# Side-chain swaps in a minibinder against a peroxiredoxin

The target was a thioredoxin-dependent peroxiredoxin from Gammaproteobacteria.

Target sequence: MPTETGAPPVVGSPIKDFTATVTGDRQISLSELRGKQVVIYFYPKASTPGCTTEGGDFRDNKAHFDAANTVILGVSRDGLKAQQNFKDKQGFNFELVTDKEEAVCQLFDVIKLKKLYGKEHLGIERSTFLIDSAGHLAQEWRKVKVKGHVEEVLAAAQALHRGE

Starting binder: DEEEEKNKEIVEQIFYVLEDNIPYTEDLLKLLKKFEKTGSKEILREIKETYKMMKINAEFIEKVLKKQ

Every structure and binding change described here was predicted by computer, and none was measured.

Step 1. The first swaps in the binder were E12→R and E19→Q, both on helix 1. E12 had formed a salt bridge with target K45, and E19 another with target K114. The pair was expected to hurt binding. R12 found no stable partner, Q19 only grazed target K114, K115 and L116, and binder Y16 and I22 lost some packing. Placing a positive arginine near a lysine, while removing two acids, probably made a poor charge match.

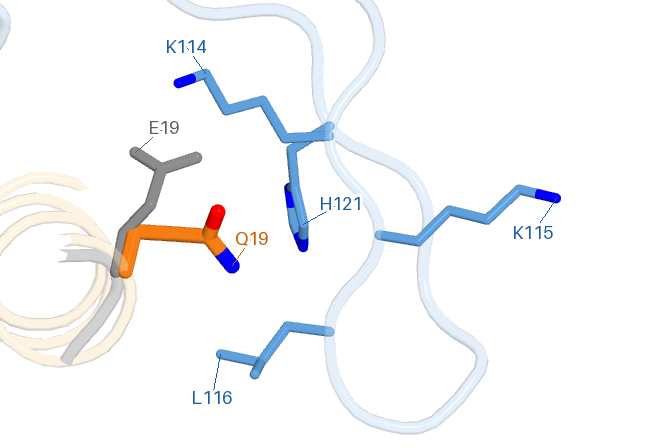
E19→Q near target K114, K115, L116 and H121, with the old side chain in gray, the new one in orange and target residues in blue. Only one of the repeated predictions is pictured each time, with dashes for its possible hydrogen bonds; the text counts only contacts that most of the models share.

Step 2. The starting design, still the current lead, received Q13→L and A58→V. Q13 had brushed target K45 and T48, while A58 on helix 2 had no regular contact. Predicted binding was essentially unchanged, so neither swap was kept. L13 packed against target K45, but binder E9 and E12 lost their salt bridges to it, perhaps cancelling the gain. V58 stayed out of contact.

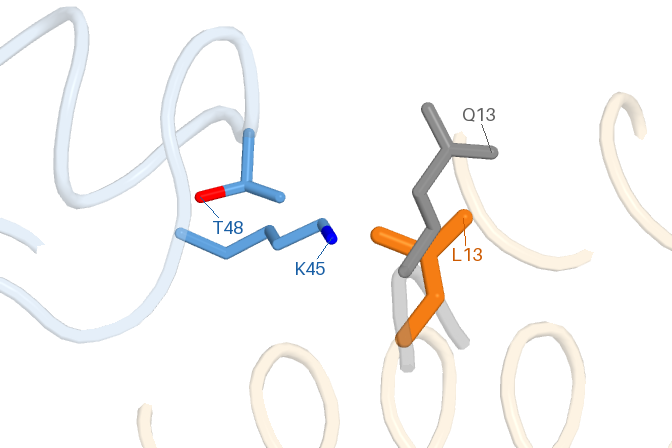
Q13→L beside target K45 and T48.

Step 3. E12→D, Q13→Y and Y16→F were tried together. E12 and Q13 had both touched target K45. Y16 had rested against target P44, K45 and H121 and hydrogen-bonded to R77. The combination was expected to hurt badly. No reliable bound arrangement emerged, leaving no contacts to explain the loss or single out a swap.

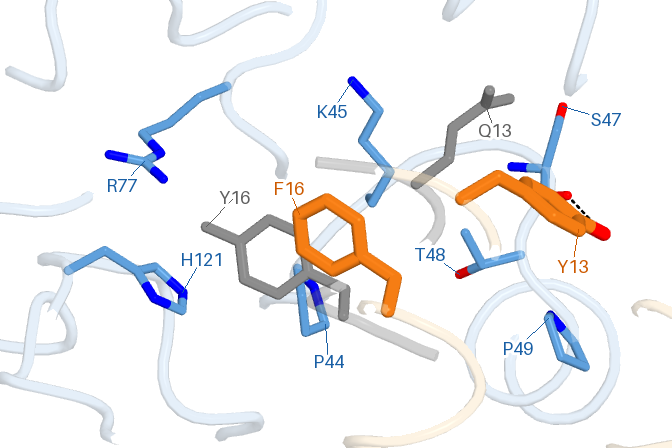
Y16→F and Q13→Y near target P44, K45, T48, R77 and H121.

Step 4. Next came E9→Q and F15→S. E9 had paired with target K45 while lying near the like-charged D78, and the F15 ring had covered target L116 and H121. The prediction was that these swaps would hurt. Q9 made no lasting contact, and S15 scarcely reached target L116. Serine is too small and polar to replace a ring's hydrophobic surface, though the lost salt bridge may also have mattered.

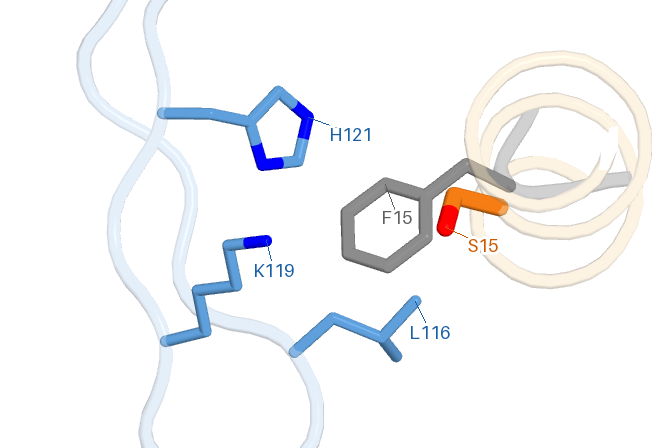
F15→S with target L116, K119 and H121.

Step 5. This step combined F15→Y, P23→S and F60→L. F15 had lain against target L116 and H121, P23 against K145, and F60, on helix 2, against T48 and P49. Together they were expected to hurt severely, and the binder could not be placed with confidence. Altering both phenylalanines may have disturbed two packing sites at once, but the cause remained unresolved.

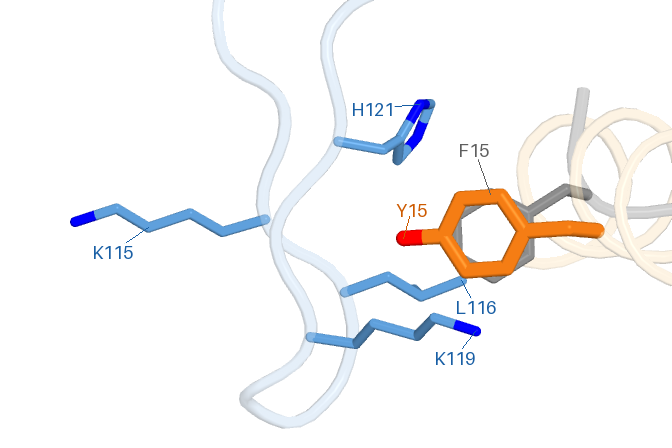
F15→Y near target K115, L116, K119 and H121.

Step 6. D20→G and F60→W changed one residue on each helix. D20 had made a salt bridge with target R126, and F60 had leaned on target T48 and P49. The expected harm was large, with no trustworthy complex to inspect. Glycine removes the charge and tends to destabilize a helix, while tryptophan needs more room than phenylalanine. Either could have contributed.

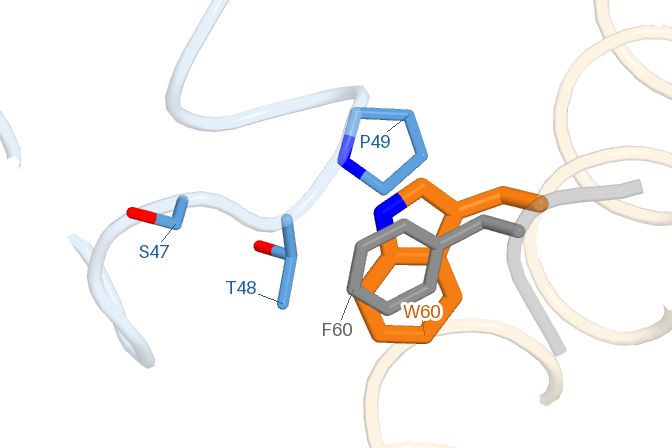
F60→W beside target S47, T48 and P49.

Step 7. The swaps were E12→P and E19→L, at the glutamates that had packed against and paired with target K45 and K114. They were expected to hurt. P12 and L19 still touched their respective lysines, but neither could form a salt bridge. Packing may not have made up for the lost charges, and proline could also have strained helix 1 because it lacks a backbone NH for hydrogen bonding.

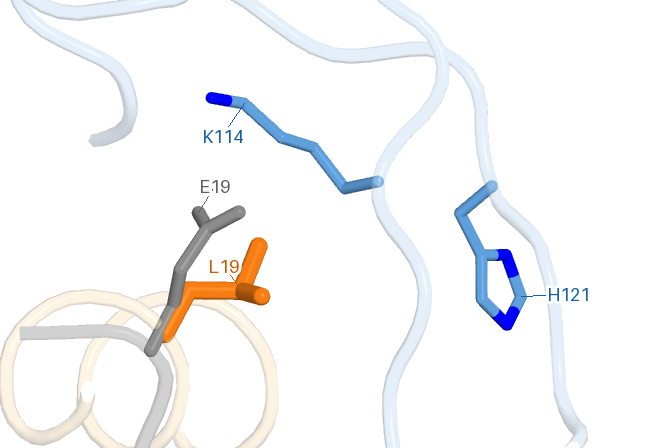
E19→L with target K114 and H121.

Step 8. E19→S was paired with I56→M. E19 had bridged to target K114, and I56 on helix 2 had sat against target P49. This pair was predicted to hurt binding. M56 preserved the contact with that proline, whereas S19 only skimmed target K114 and L116. Serine's short reach was the likelier problem, although the swaps were not tested separately.

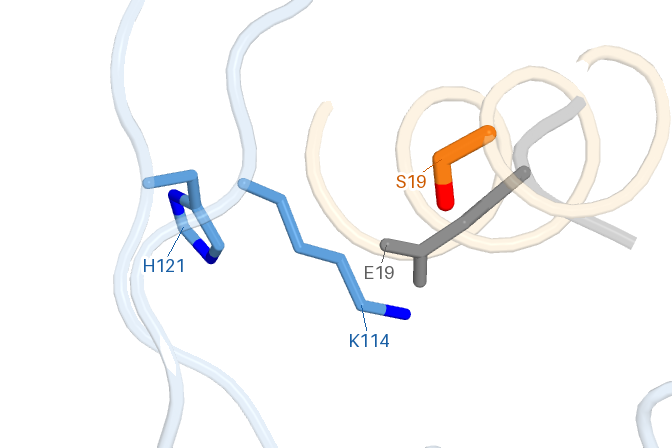
E19→S near target K114 and H121.

Step 9. Y16→F, D27→E and F60→Y were all chemically conservative. Y16 had touched target P44, K45, R77 and H121, D27 had paired with K145, and F60 had covered T48 and P49. The trio was expected to hurt greatly. With no dependable placement, contacts offered no explanation. All three replacements of F60 had now appeared in large losses, which suggested a demanding site, though each had come with other swaps.

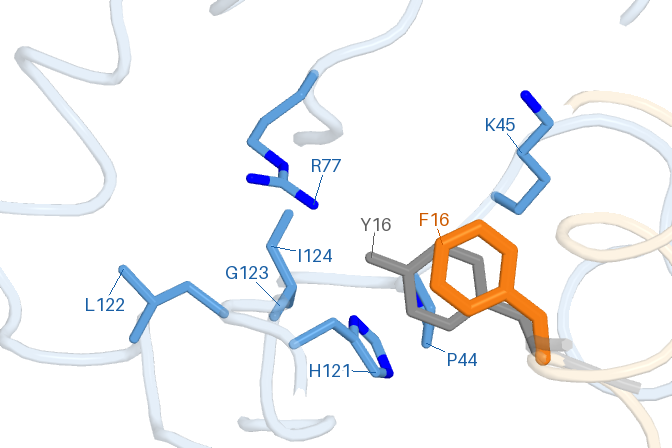
Y16→F among target P44, K45, R77, H121 and G123.

Step 10. E19→Q returned, this time with P23→A. The old residues had contacted target K114 and K145, respectively. The outcome was expected to be neutral, and the current lead stayed. A23 lost contact, but Q19 packed against target K114 and hydrogen-bonded to the backbone of K115. A long polar side chain could apparently stand in for the salt bridge, which cast more suspicion on E12→R in step 1.

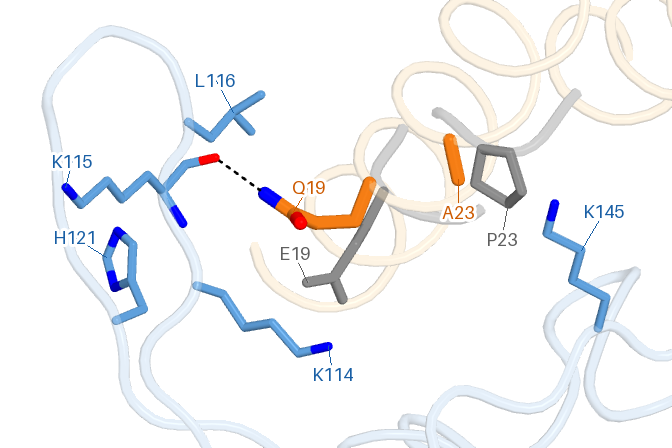
E19→Q and P23→A with target K114, K115, L116 and K145.

Step 11. P23→D and I56→N put polar groups where the binder had packed against target K145 and P49. Little difference in binding was predicted, and neither was retained. Both new residues touched their partners only lightly, and binder K30 no longer sat close to the like-charged target K145. These packing contacts may have been minor, or reduced repulsion may have offset their loss.

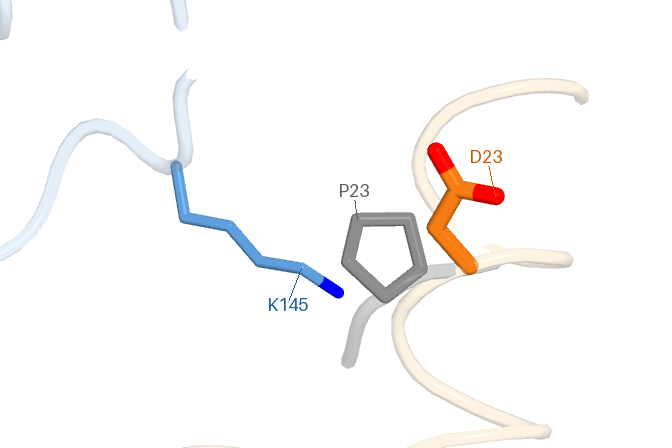
P23→D beside target K145.

Step 12. E9→D and E12→D each shortened an acid by one carbon. Both glutamates had formed salt bridges with target K45, and E9 had also been close to target D78. The pair was expected to help, and both swaps entered the current lead. D9 kept its bridge without the close approach to target D78 in this model. D12 packed on target K45 and, in place of its bridge, hydrogen-bonded to H121. The shorter acids may have positioned their charges better. E12→D alone was therefore unlikely to explain step 3.

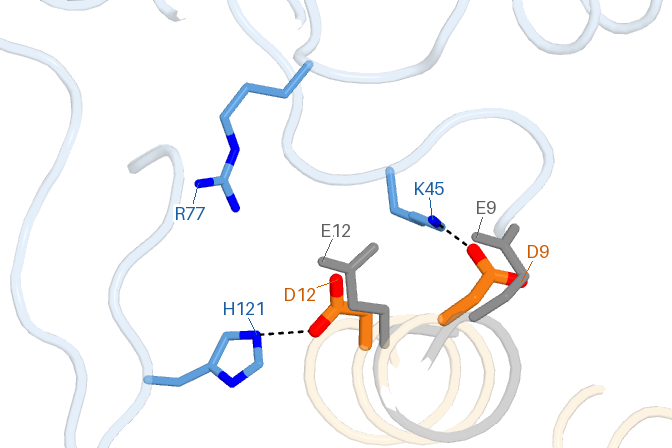
E12→D and E9→D near target K45, R77 and H121.

Step 13. The new current lead received Y16→F and P23→Y. Here Y16 had packed on target P44, K45 and H121 and hydrogen-bonded to R77 and H121, while P23 had touched K145. The swaps were expected neither to help nor to hurt, and were dropped. F16 settled against target P44, H121 and G123, Y23 had no steady partner, and binder E49 gained a salt bridge with target K147. The ring at position 16 seemed to matter more than its hydroxyl.

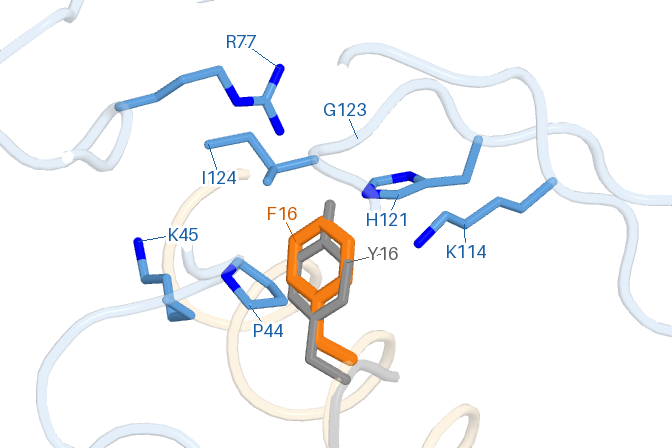
Y16→F with target P44, K45, R77, H121 and G123.

Step 14. F15→S, I22→F and N57→V followed. F15 had spanned target K114, L116 and H121, I22 had also packed on L116, and N57 had just reached P49. The set was expected to hurt heavily, and it yielded no convincing complex. Shrinking one neighbor of target L116 while enlarging another may have spoiled the fit, but no contacts were available to check this.

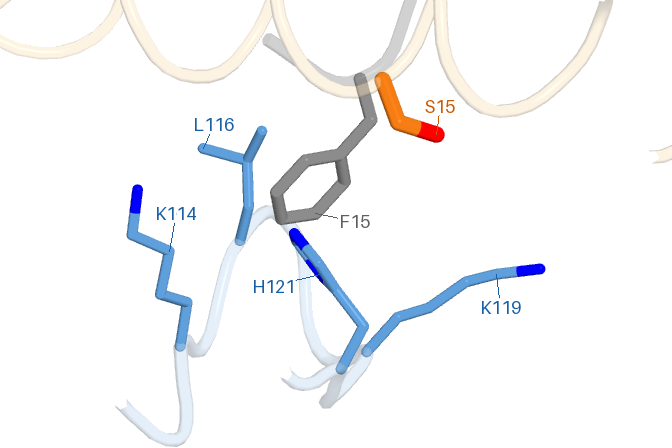
F15→S near target K114, L116, K119 and H121.

Step 15. The swaps were D12→N and I22→L. D12 had rested on target K45 and hydrogen-bonded to H121, and I22 had lain against L116. According to the prediction, they would hurt. L22 kept its packing, but N12 lost steady contact altogether. Asparagine is about the size of aspartate but uncharged, so negative charge was probably what held position 12 near the target's lysine.

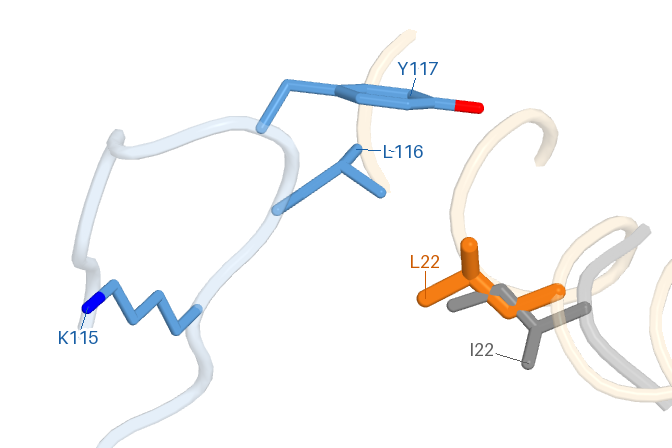
I22→L beside target K115, L116 and Y117.

Step 16. K6→R, Y16→F and V17→T were introduced together. K6 had had no stable contact, Y16 had touched target P44, K45, R77 and H121, and V17 had packed on T48. These were expected to help, and all three joined the current lead. R6 remained out of contact, F16 lay against target P44, H121 and G123, and T17 grazed T48 and P49. Binder E5 gained a salt bridge with target K100, while E19 lost its packing on K114. A small shift in seating may have been responsible. Y16→F had also been part of neutral and harmful sets, so it could not take the credit alone.

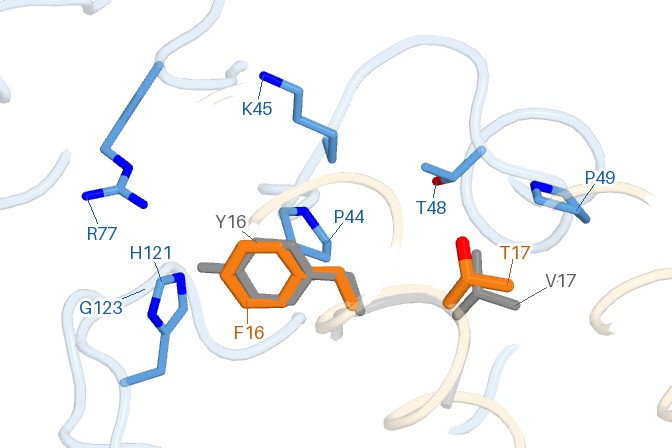
Y16→F and V17→T with target P44, T48, P49, H121 and G123.

Step 17. Q13→W, F15→T and N57→W were applied to this current lead. Q13 had packed on target K45, F15 had covered K114, L116 and H121, and N57 had brushed P49. They were expected to hurt considerably. W13 and W57 packed on target K45 and P49, respectively, but T15 retained only H121. Binder D12 traded its hydrogen bond to target H121 for a bridge to K45, E19 picked up L116 and H121, and E26 lost a bridge to K145. The new contacts probably failed to replace the ring at position 15, although the bulky tryptophans could have added to the damage.

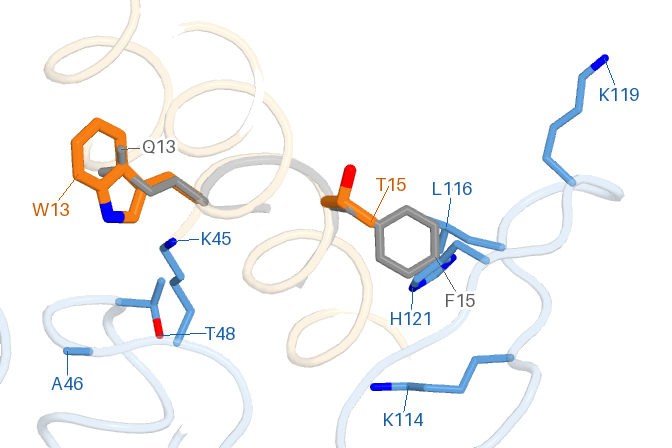
F15→T and Q13→W near target K45, K114, L116 and H121.

Step 18. E5→Y, F15→Y and D20→M were combined. E5 and D20 had formed salt bridges with target K100 and R126, and F15 had packed on K114, L116 and H121. The swaps were expected to hurt, so the current lead stood. Y5 lost contact, and M20 lay against target G50 and V146. Y15 still packed on target L116 and H121 and added a hydrogen bond to the L116 backbone. With the ring largely in place, the two missing salt bridges were the more plausible cause.

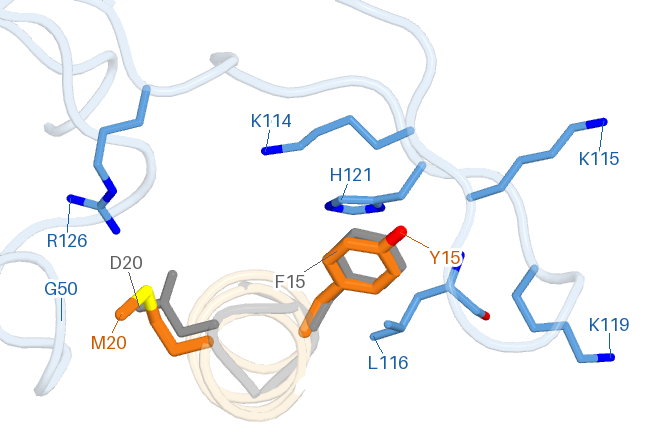
F15→Y and D20→M with target G50, K114, L116, H121 and R126.

The best design came from step 16 and carried K6→R, E9→D, E12→D, Y16→F and V17→T. Its interface was modelled with confidence, and it was predicted to bind far better than the starting design.

Final binder: DEEEERNKDIVDQIFFTLEDNIPYTEDLLKLLKKFEKTGSKEILREIKETYKMMKINAEFIEKVLKKQ

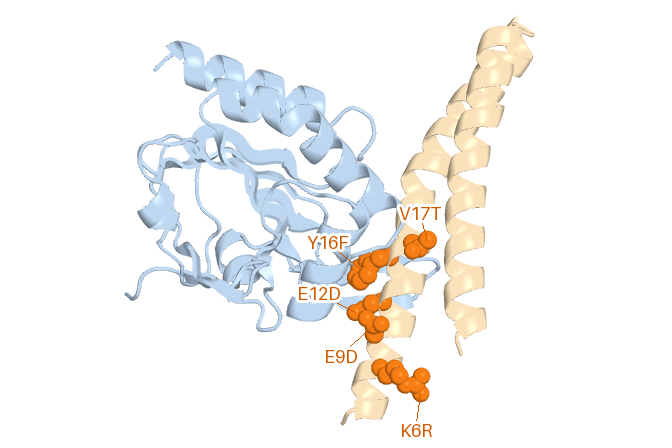
The final complex, with the target in pale blue, the binder in pale orange and the side chains that differ from the start as orange spheres.

For this target, the predictions favored an aromatic core on helix 1 with acids on either side. Binder F15 covered target K114, L116 and H121, with L18 and I22 also packing on L116. Position 16 took either phenylalanine or tyrosine against target P44 and H121. On helix 2, phenylalanine was favored at position 60, against target S47, T48 and P49.

Around that core, the predictions favored aspartates at binder positions 9 and 12 near target K45, along with D20 facing target R126 and E5 facing K100. Position 19 appeared to need a long polar side chain, glutamate or glutamine, to reach target K114. Positions 23 and 56 were more forgiving.

The changes to avoid were small residues at binder position 15, replacement of F60, loss or reversal of the charge at 12, and removal of the acid at 20. Extra bulk did not reliably improve predicted binding, even when it added contacts. Because every step combined swaps, these preferences were inferred from patterns across steps.